The target is a LysR family transcriptional regulator from Streptomycetaceae.

Target sequence, possibly a single domain: MQKVSRTKNCLSRLRHLLQLPGHRNLSAAAASLDVKPGTLSHQLRCLETTVKFTLITHTNPLTSTSAGARFLAEAQLLIGLLDEMEPFTGPVPTTPPLDK

Starting nanobody, numbered sequentially like the target: EVQLVESGGGLVQPGGSLRLSCAASGFNIVYYPIAWFRQAPGKEREGVSGINPVLVTTYYADSVKGRFTISSDNAKNTVYLQMNSLRPEDTAVYYCARGRGGRGDLLNPANYGYWGKGTLVTVSS

Here is the predicted structure of the unmutated complex.
């Protein structure tokens, strides 16, 4: 139960991260994503803590660090591949699941 | 359903301008690289210009740099190609395509899985 919820949150957080560069600031990004600015800030901080890199520089507009650009490129590819798999994500899970 | 619909092609004199539009549906353009490709009769499809909104990068083939500008309007879910100083060698069918992302070459057609039907641009006297 909880692991499925955390899996959904992880992908949602990656999708939010992909959109951060180019916005004037984090508040503008949050408005564009229809999320609270505090939620987006927390998601970014948690992700950077998990990967042990700073991903986003809080400039105007927001930019990525060098490590951030590499991470964003791989995350974009991952999300794109998962989106292409959605026609194949019927009710039968594969074993082992990615986030179980 | 992912769809890409090109428009804005036509007949124009050398030195003229056209603006091509790529209207996307079934996905949000802010998540994906979008690029323009062109194919002249009897030639291979070649990359023209691309935009990756996630990396905030744009790219242009050497043959069009300084003449063509790629841009987007996220509210309309549409990518544009402004083509100025057109030459007869720019005559082709222009295609809009959506890729997956990553650090691959933005103008390599192998990196694009969804394609529009194309719009014809003819540059002739």
């Amino acid at each position: 139960m909880q692991k499925v919820s955390r899996t959904k949150n992880c992908l949602s957080r990656l999708r939010h991260l992909l959109q951060l560069p180019g916005h004037r600031n984090l508040s503008a990004a949050a408005a564009s994503l229809d999320v609270k600015p505090g939620t987006l800030s927390h998601q970014l901080r948690c992700l950077e803590t998990t990967v042990k890199f700073t991903l986003i520089t809080h400039t105007n507009p927001l930019t990525s660090t060098s490590a951030g650009a590499r991470f964003l490129a791989e995350a974009q590819l991952l999300i794109g591949l998962l989106d292409e798999m959605e026609p194949f994500t019927g009710p039968v899970p594969t074993t082992p699941p990615l986030d179980k | 359903e992912v769809q890409l619909v090109e428009s804005g092609g036509g007949l124009v004199q050398p030195g003229g301008s056209l603006r091509l539009s790529c209207a996307a549906s079934g996905f949000n353009i802010v998540y994906y690289p979008i690029a323009w490709f062109r194919q002249a009769p009897g030639k291979e499809r070649e990359g023209v210009s691309g935009i990756n909104p996630v990396l905030v990068t744009t790219y242009y083939a050497d043959s069009v740099k300084g003449r063509f500008t790629i841009s987007s309007d996220n509210a309309k879910n549409t990518v544009y190609l402004q083509m100025n100083s057109l030459r007869p060698e720019d005559t082709a069918v222009y295609y809009c395509a959506r890729g997956r992302g990553g650090r691959g070459d933005l103008l390599n057609p192998a990196n694009y899985g969804y394609w529009g039907k194309g719009t014809l641009v003819t540059v002739s006297s």

All structures and binding outcomes here are computational predictions, and none has been checked by experiment.

The first step, Arg100Lys/Gly101Phe in CDR3, gives a much poorer predicted binder than the start. Originally, Arg100 lies against the target's Leu77 and Leu81 and forms a salt bridge with its Glu84, while Gly101 grazes target Gln76 and Leu77. The variant cannot be placed reliably. Lysine's shorter reach or crowding by the new ring could be responsible.

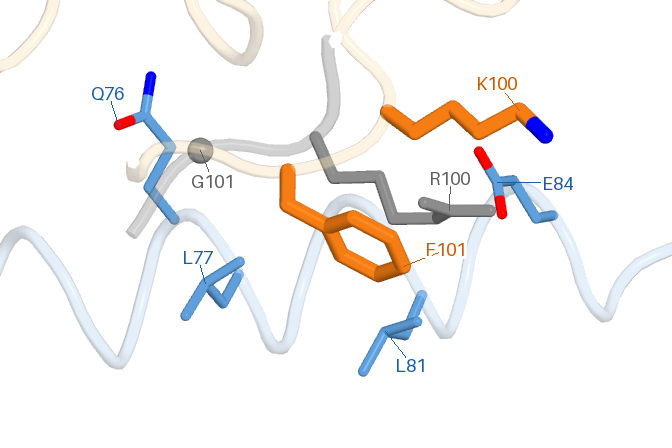
Arg100Lys/Gly101Phe, with old side chains in gray, new ones in orange and target Gln76, Leu77, Leu81 and Glu84 in blue. The close-ups each come from a single predicted structure, whose polar contacts are dashed; the description keeps to bonds found in a majority of the models.

Tyr31Ser/Asn52Ser underperforms the start by a wide margin in silico. Tyr31 in CDR1 rests on target Arg15, Leu18 and Gln19 and hydrogen-bonds to Gln19, and both its backbone and Asn52 in CDR2 bond to target Gln76. The variant has no dependable pose, perhaps because serines are too short to replace these side chains.

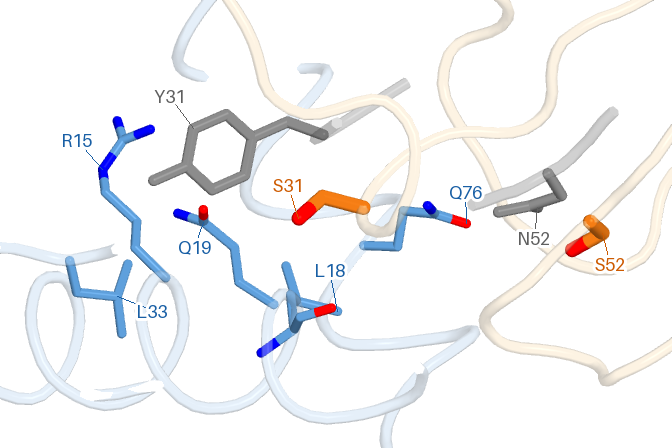
Tyr31Ser/Asn52Ser beside target Arg15, Leu18, Gln19 and Gln76.

With Tyr31Trp/Gly102Tyr, the nanobody is a poorer predicted binder. Tryptophan lacks the hydroxyl of Tyr31, and a side chain at CDR3 position 102 may disturb the glycine's backbone hydrogen bond to target Ala73. The new contacts are too uncertain to test either idea.

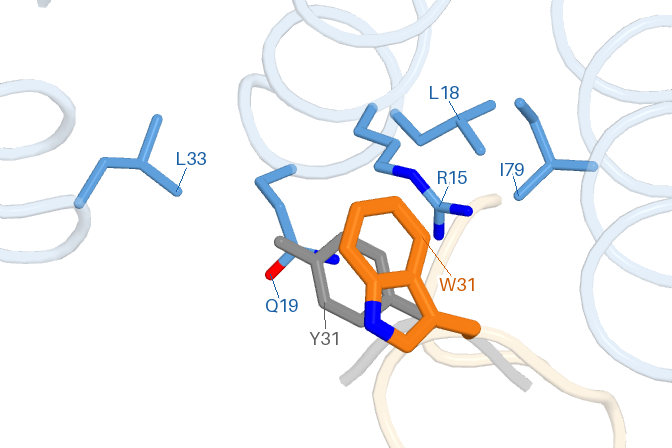
Tyr31Trp near target Arg15, Leu18, Gln19 and Ile79.

Tyr32His/Leu55Gly strongly underperforms the start in silico. Tyr32 in CDR1 covers target Gly80 and hydrogen-bonds to Asp83, and Leu55 in CDR2 meets Leu72 and Ala73 on the same target helix. No clear binding mode emerges for the variant, in which both replacements probably offer that helix less nonpolar surface.

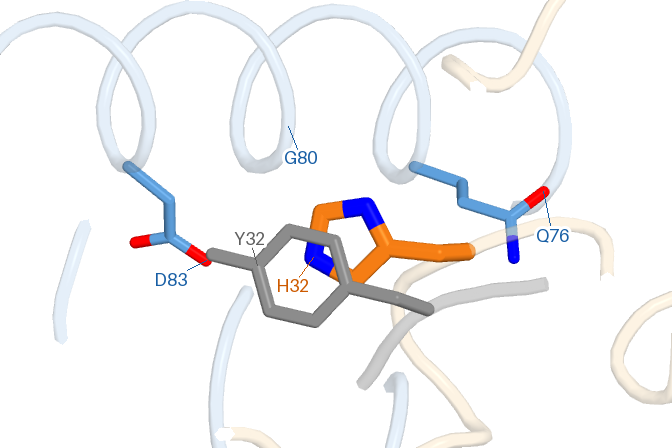
Tyr32His with target Gln76, Gly80 and Asp83.

The conservative pair Val54Ile/Arg103Lys yields a poorer predicted binder. Val54 in CDR2 sits among target Leu18, Leu72 and Gln76, while Arg103 in CDR3 touches target Ala73 and pairs with Glu74. An extra carbon may crowd the valine's site, or lysine may form the salt bridge less well, but the variant's placement is uncertain.

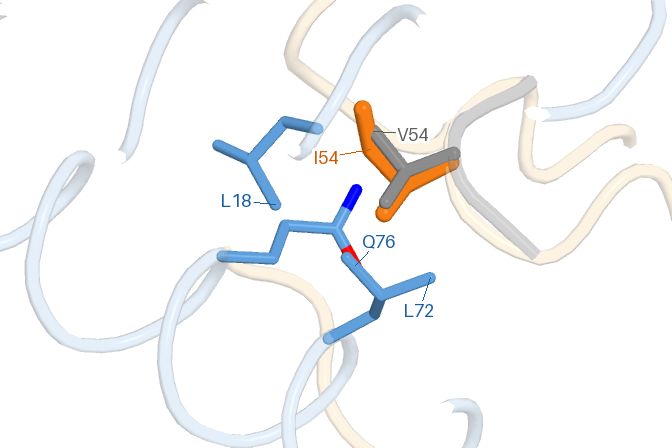
Val54Ile among target Leu18, Leu72 and Gln76.

Leu55Tyr alone underperforms in silico, so the start remains the best design so far. The leucine's packing against target Leu72 and Ala73 gives way to an ill-defined pose, suggesting that a rigid ring suits this surface less than a branched aliphatic chain.

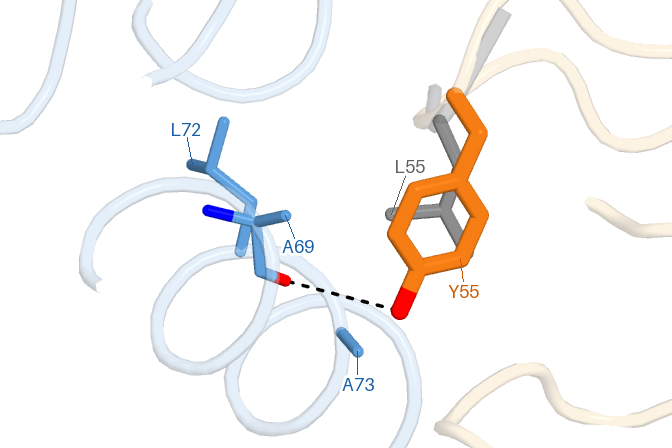
Leu55Tyr facing target Ala69, Leu72 and Ala73.

Tyr31Leu/Tyr32Phe is a better predicted binder and becomes the best design so far. Leu31 keeps the packing with target Leu18 and Gln19 and the backbone bond to Gln76, but gives up the Arg15 contact and the hydrogen bond to Gln19. Phe32 still covers target Gly80 and now leans on Asp83 without a hydrogen bond, while the binder's Arg98 gains a salt bridge to that aspartate. Removing the Tyr32 hydroxyl may free the carboxylate for arginine, although neither mutation is tested alone.

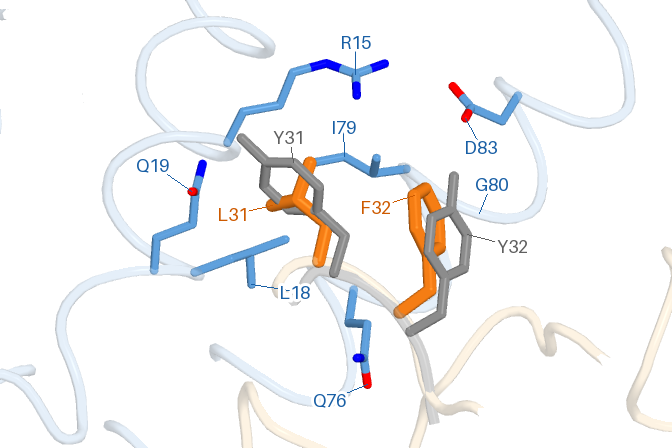
Tyr31Leu/Tyr32Phe with target Leu18, Gln19, Gln76, Gly80 and Asp83.

Adding Gly101Pro to this design makes a far poorer predicted binder. The glycine only brushes target Gln76 and Leu77, and the proline variant finds no reliable position. In this setting, proline may restrict CDR3 or take up room needed for a close approach.

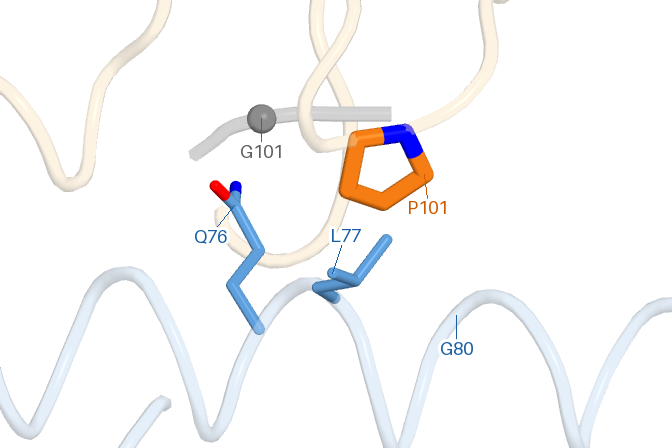
Gly101Pro near target Gln76, Leu77 and Gly80.

Leu55Phe/Gly101Pro greatly underperforms the best design so far in silico. The pair alters both the leucine lying on target Leu72 and Ala73 and the glycine near Gln76 and Leu77, and the new contacts are unresolved. Proline alone already causes a large loss, so the phenylalanine's share is unknown.

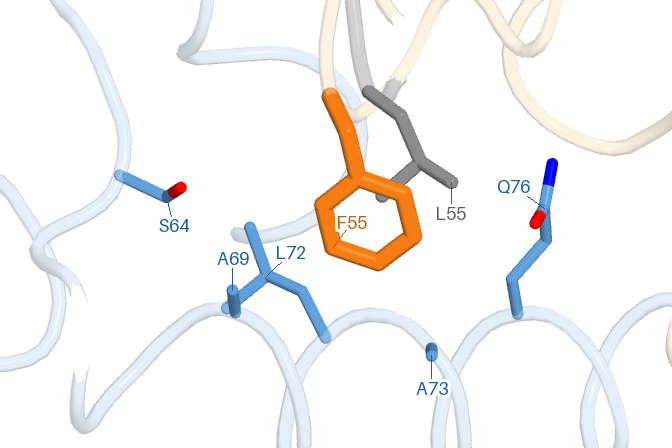
Leu55Phe beside target Ala69, Leu72 and Ala73.

Val54Tyr produces a much poorer predicted binder. Valine nestles among target Leu18, Leu72 and Gln76, whereas the tyrosine variant has no trustworthy pose. The site is probably too tight for a phenol ring.

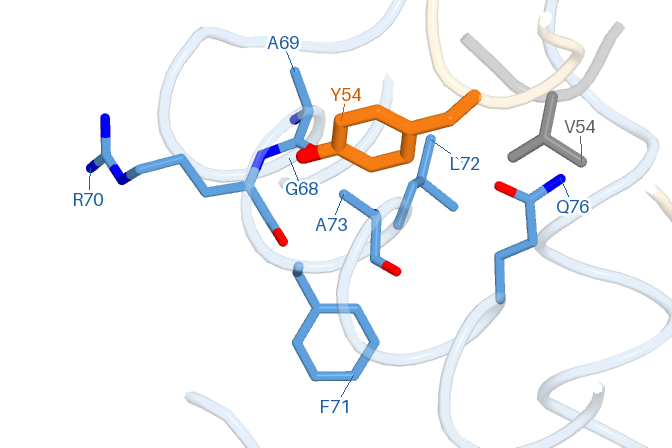
Val54Tyr laid onto the earlier design's pose, with target Ala69, Leu72, Ala73 and Gln76.

Val56Leu in CDR2 outperforms the best design so far in silico and is carried forward. Valine contacts Pro21 in a target loop, and leucine extends that contact to Gly22. The longer side chain appears to cover the loop more fully.

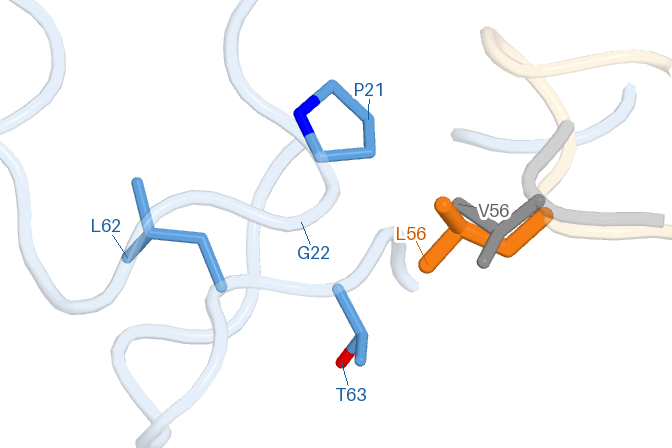
Val56Leu with target Pro21, Gly22, Leu62 and Thr63.

The next step, Asn52Tyr/Val54Met, gives a far poorer predicted binder. It removes the amide that hydrogen-bonds to target Gln76 and puts a longer chain into the site between target Leu18, Leu72 and Gln76. Either change could spoil the fit, and the uncertain model does not distinguish them.

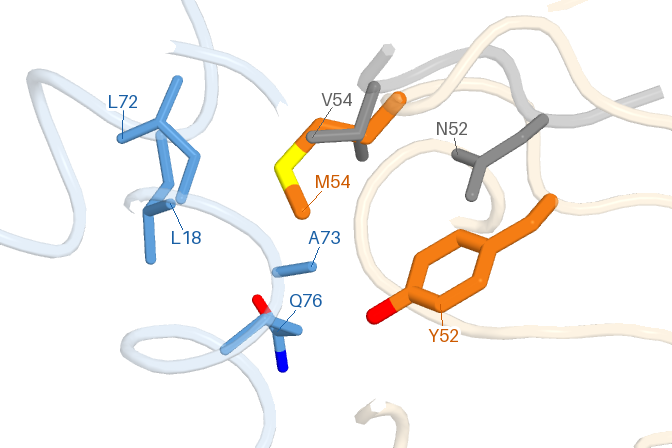
Asn52Tyr/Val54Met near target Leu18, Leu72, Ala73 and Gln76.

Gly101Pro, now in the Leu56 background, underperforms heavily in silico. The glycine's light contact with target Ala73, Gln76 and Leu77 is replaced by no well-defined arrangement. Leu56 evidently does not suffice to accommodate the proline.

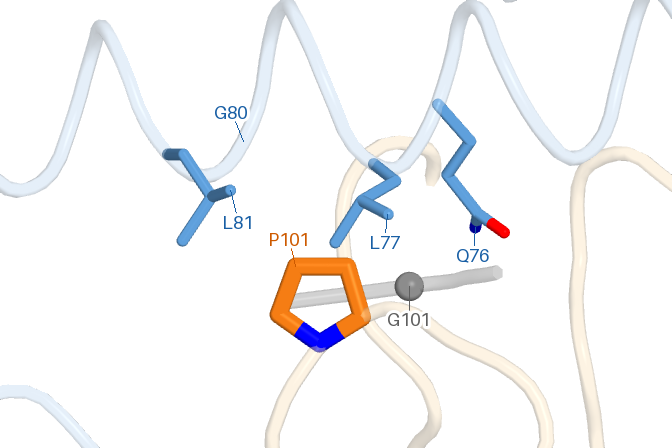
Gly101Pro beside target Gln76, Leu77, Gly80 and Leu81.

Leu56Val/Gly113Ala is a poorer predicted binder than the best design so far. The restored valine loses target Gly22 and hardly reaches Pro21, while Ala113 in CDR3 firms up a marginal contact with target Glu84. The result agrees with the earlier preference for Leu56, though the alanine's own effect is not isolated.

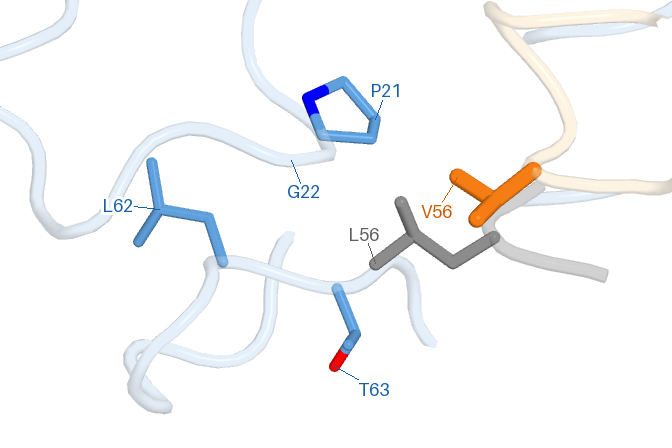
Leu56Val with target Pro21, Gly22, Leu62 and Thr63.

In the next step, Val54Thr/Leu55Lys underperforms by a large margin in silico and is discarded. It puts a hydroxyl and a charge where the binder's nonpolar side chains meet target Leu18, Leu72 and Ala73. The pose is unreliable, but burying polar groups there is probably costly.

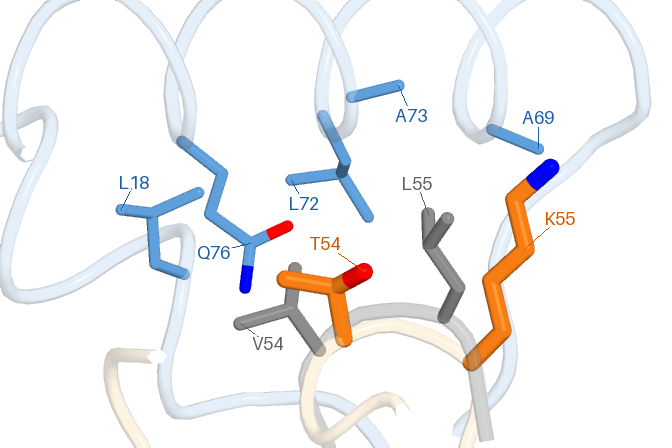
Val54Thr/Leu55Lys laid onto the earlier design's pose, with target Leu18, Leu72, Ala73 and Gln76.

Pro53Leu/Thr57Glu in CDR2 gives a better predicted binder, and both mutations are kept. Their own contacts do not explain this: position 53 only skims target Pro21 before and after, and position 57 has no consistent partner. Elsewhere, the binder's Arg103 is no longer close to target Arg70, which may relieve charge repulsion.

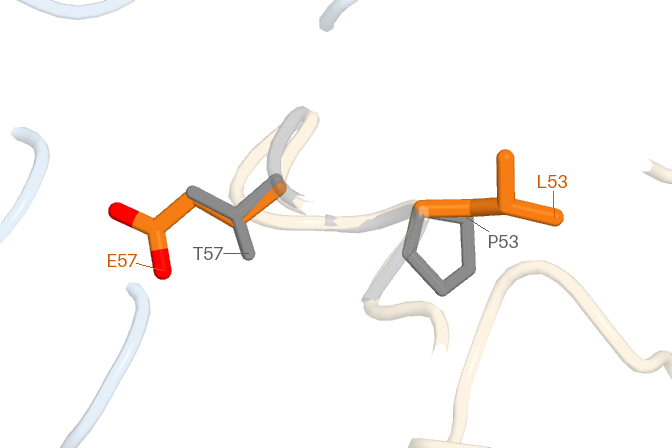
Pro53Leu/Thr57Glu, with no target residue near enough to be drawn.

Leu55Phe/Gly99Ala makes a much poorer predicted binder. Phe55 adds target Ala69 to the contacts with Leu72 and Ala73, and CDR3 position 99 has no steady partner in either form. However, the binder's Arg100 loses target Leu81, and its Gly102 loses the backbone bond to Ala73, so the pair may unseat CDR3.

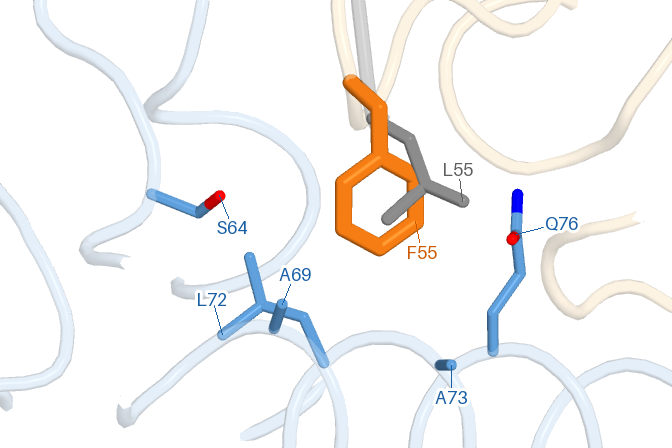
Leu55Phe near target Ala69, Leu72, Ala73 and Gln76.

Leu31Phe/Gly101Pro outperforms the best design so far in silico and replaces it. The nanobody shifts, and Phe31 adds target Arg15 and Ile79 to Leu18 and Gln19, while the backbone bond to Gln76 passes to the binder's Val30. Where glycine hardly made contact, Pro101 lies against target Leu77, Gly80, Leu81 and Glu84. The binder's Phe32 gains target Glu84, its Arg98 switches from Asp83 to Glu84, and its Leu55 leaves Leu72 and Ala73. Proline seems to suit this shifted pose, which may depend on Phe31, on the earlier Pro53Leu/Thr57Glu, or on both.

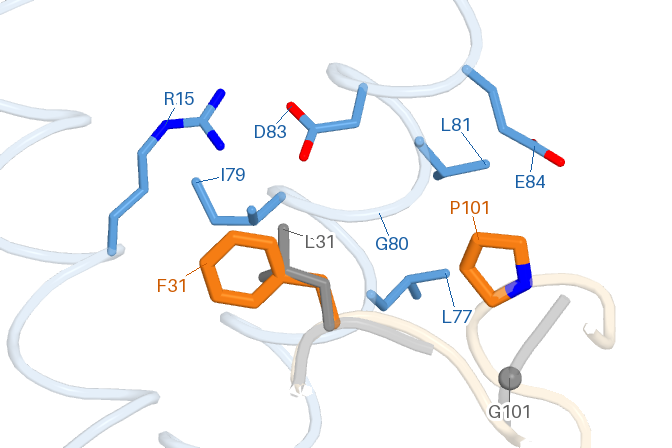
Leu31Phe/Gly101Pro, with the old binder laid onto the new pose beside target Arg15, Leu77, Ile79, Leu81 and Glu84.

Leu55Phe on its own is a far poorer predicted binder. Leucine now rests on target Ala69, and the ring also reaches Leu72 and Ala73, but the pose moves and the binder's Val54 loses Leu72. The ring may gain its contacts at its neighbor's expense.

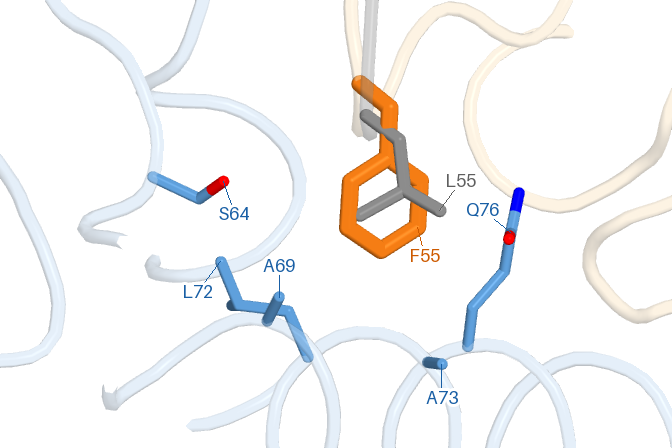
Leu55Phe with target Ser64, Ala69, Leu72 and Ala73.

The best design overall carries Tyr31Phe/Tyr32Phe/Pro53Leu/Val56Leu/Thr57Glu/Gly101Pro. It is a far better predicted binder than the start and has a confidently modelled interface.

Final sequence: EVQLVESGGGLVQPGGSLRLSCAASGFNIVFFPIAWFRQAPGKEREGVSGINLVLLETYYADSVKGRFTISSDNAKNTVYLQMNSLRPEDTAVYYCARGRPGRGDLLNPANYGYWGKGTLVTVSS

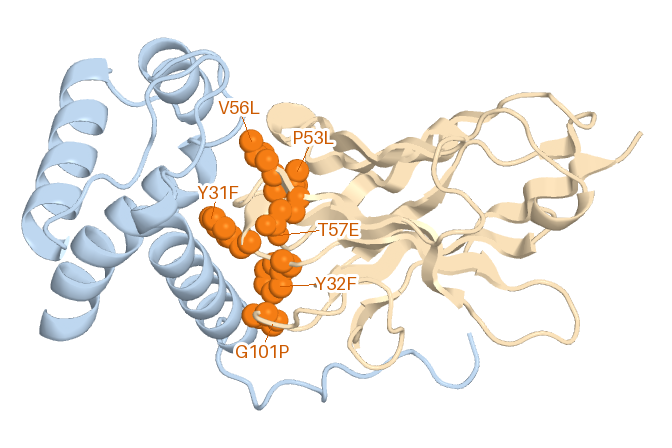
The final complex, with the target in pale blue, the binder in pale orange and side chains that differ from the start as orange spheres.

Against this target, the predictions favor mostly nonpolar packing with a few polar anchors. In CDR1, Phe31 covers target Arg15, Leu18, Gln19 and Ile79, and Phe32 covers Gly80, Asp83 and Glu84. In CDR2, they favor a compact Val54 between target Leu18, Leu72 and Gln76, an aliphatic Leu55 by Ala69, and a Leu56 long enough to lie on Pro21. The polar anchors join the binder's Asn28 to target Gln19, its Asn52 and Val30 backbone to Gln76, and its Arg98 to Glu84. Pro101 fits the target helix around Leu77 and Leu81, but is favored only in the design that also has Phe31, Leu53 and Glu57. The predictions argue against aromatic rings at binder positions 54 and 55 and, on the weaker evidence of paired mutations, against polar side chains there or replacing Asn52.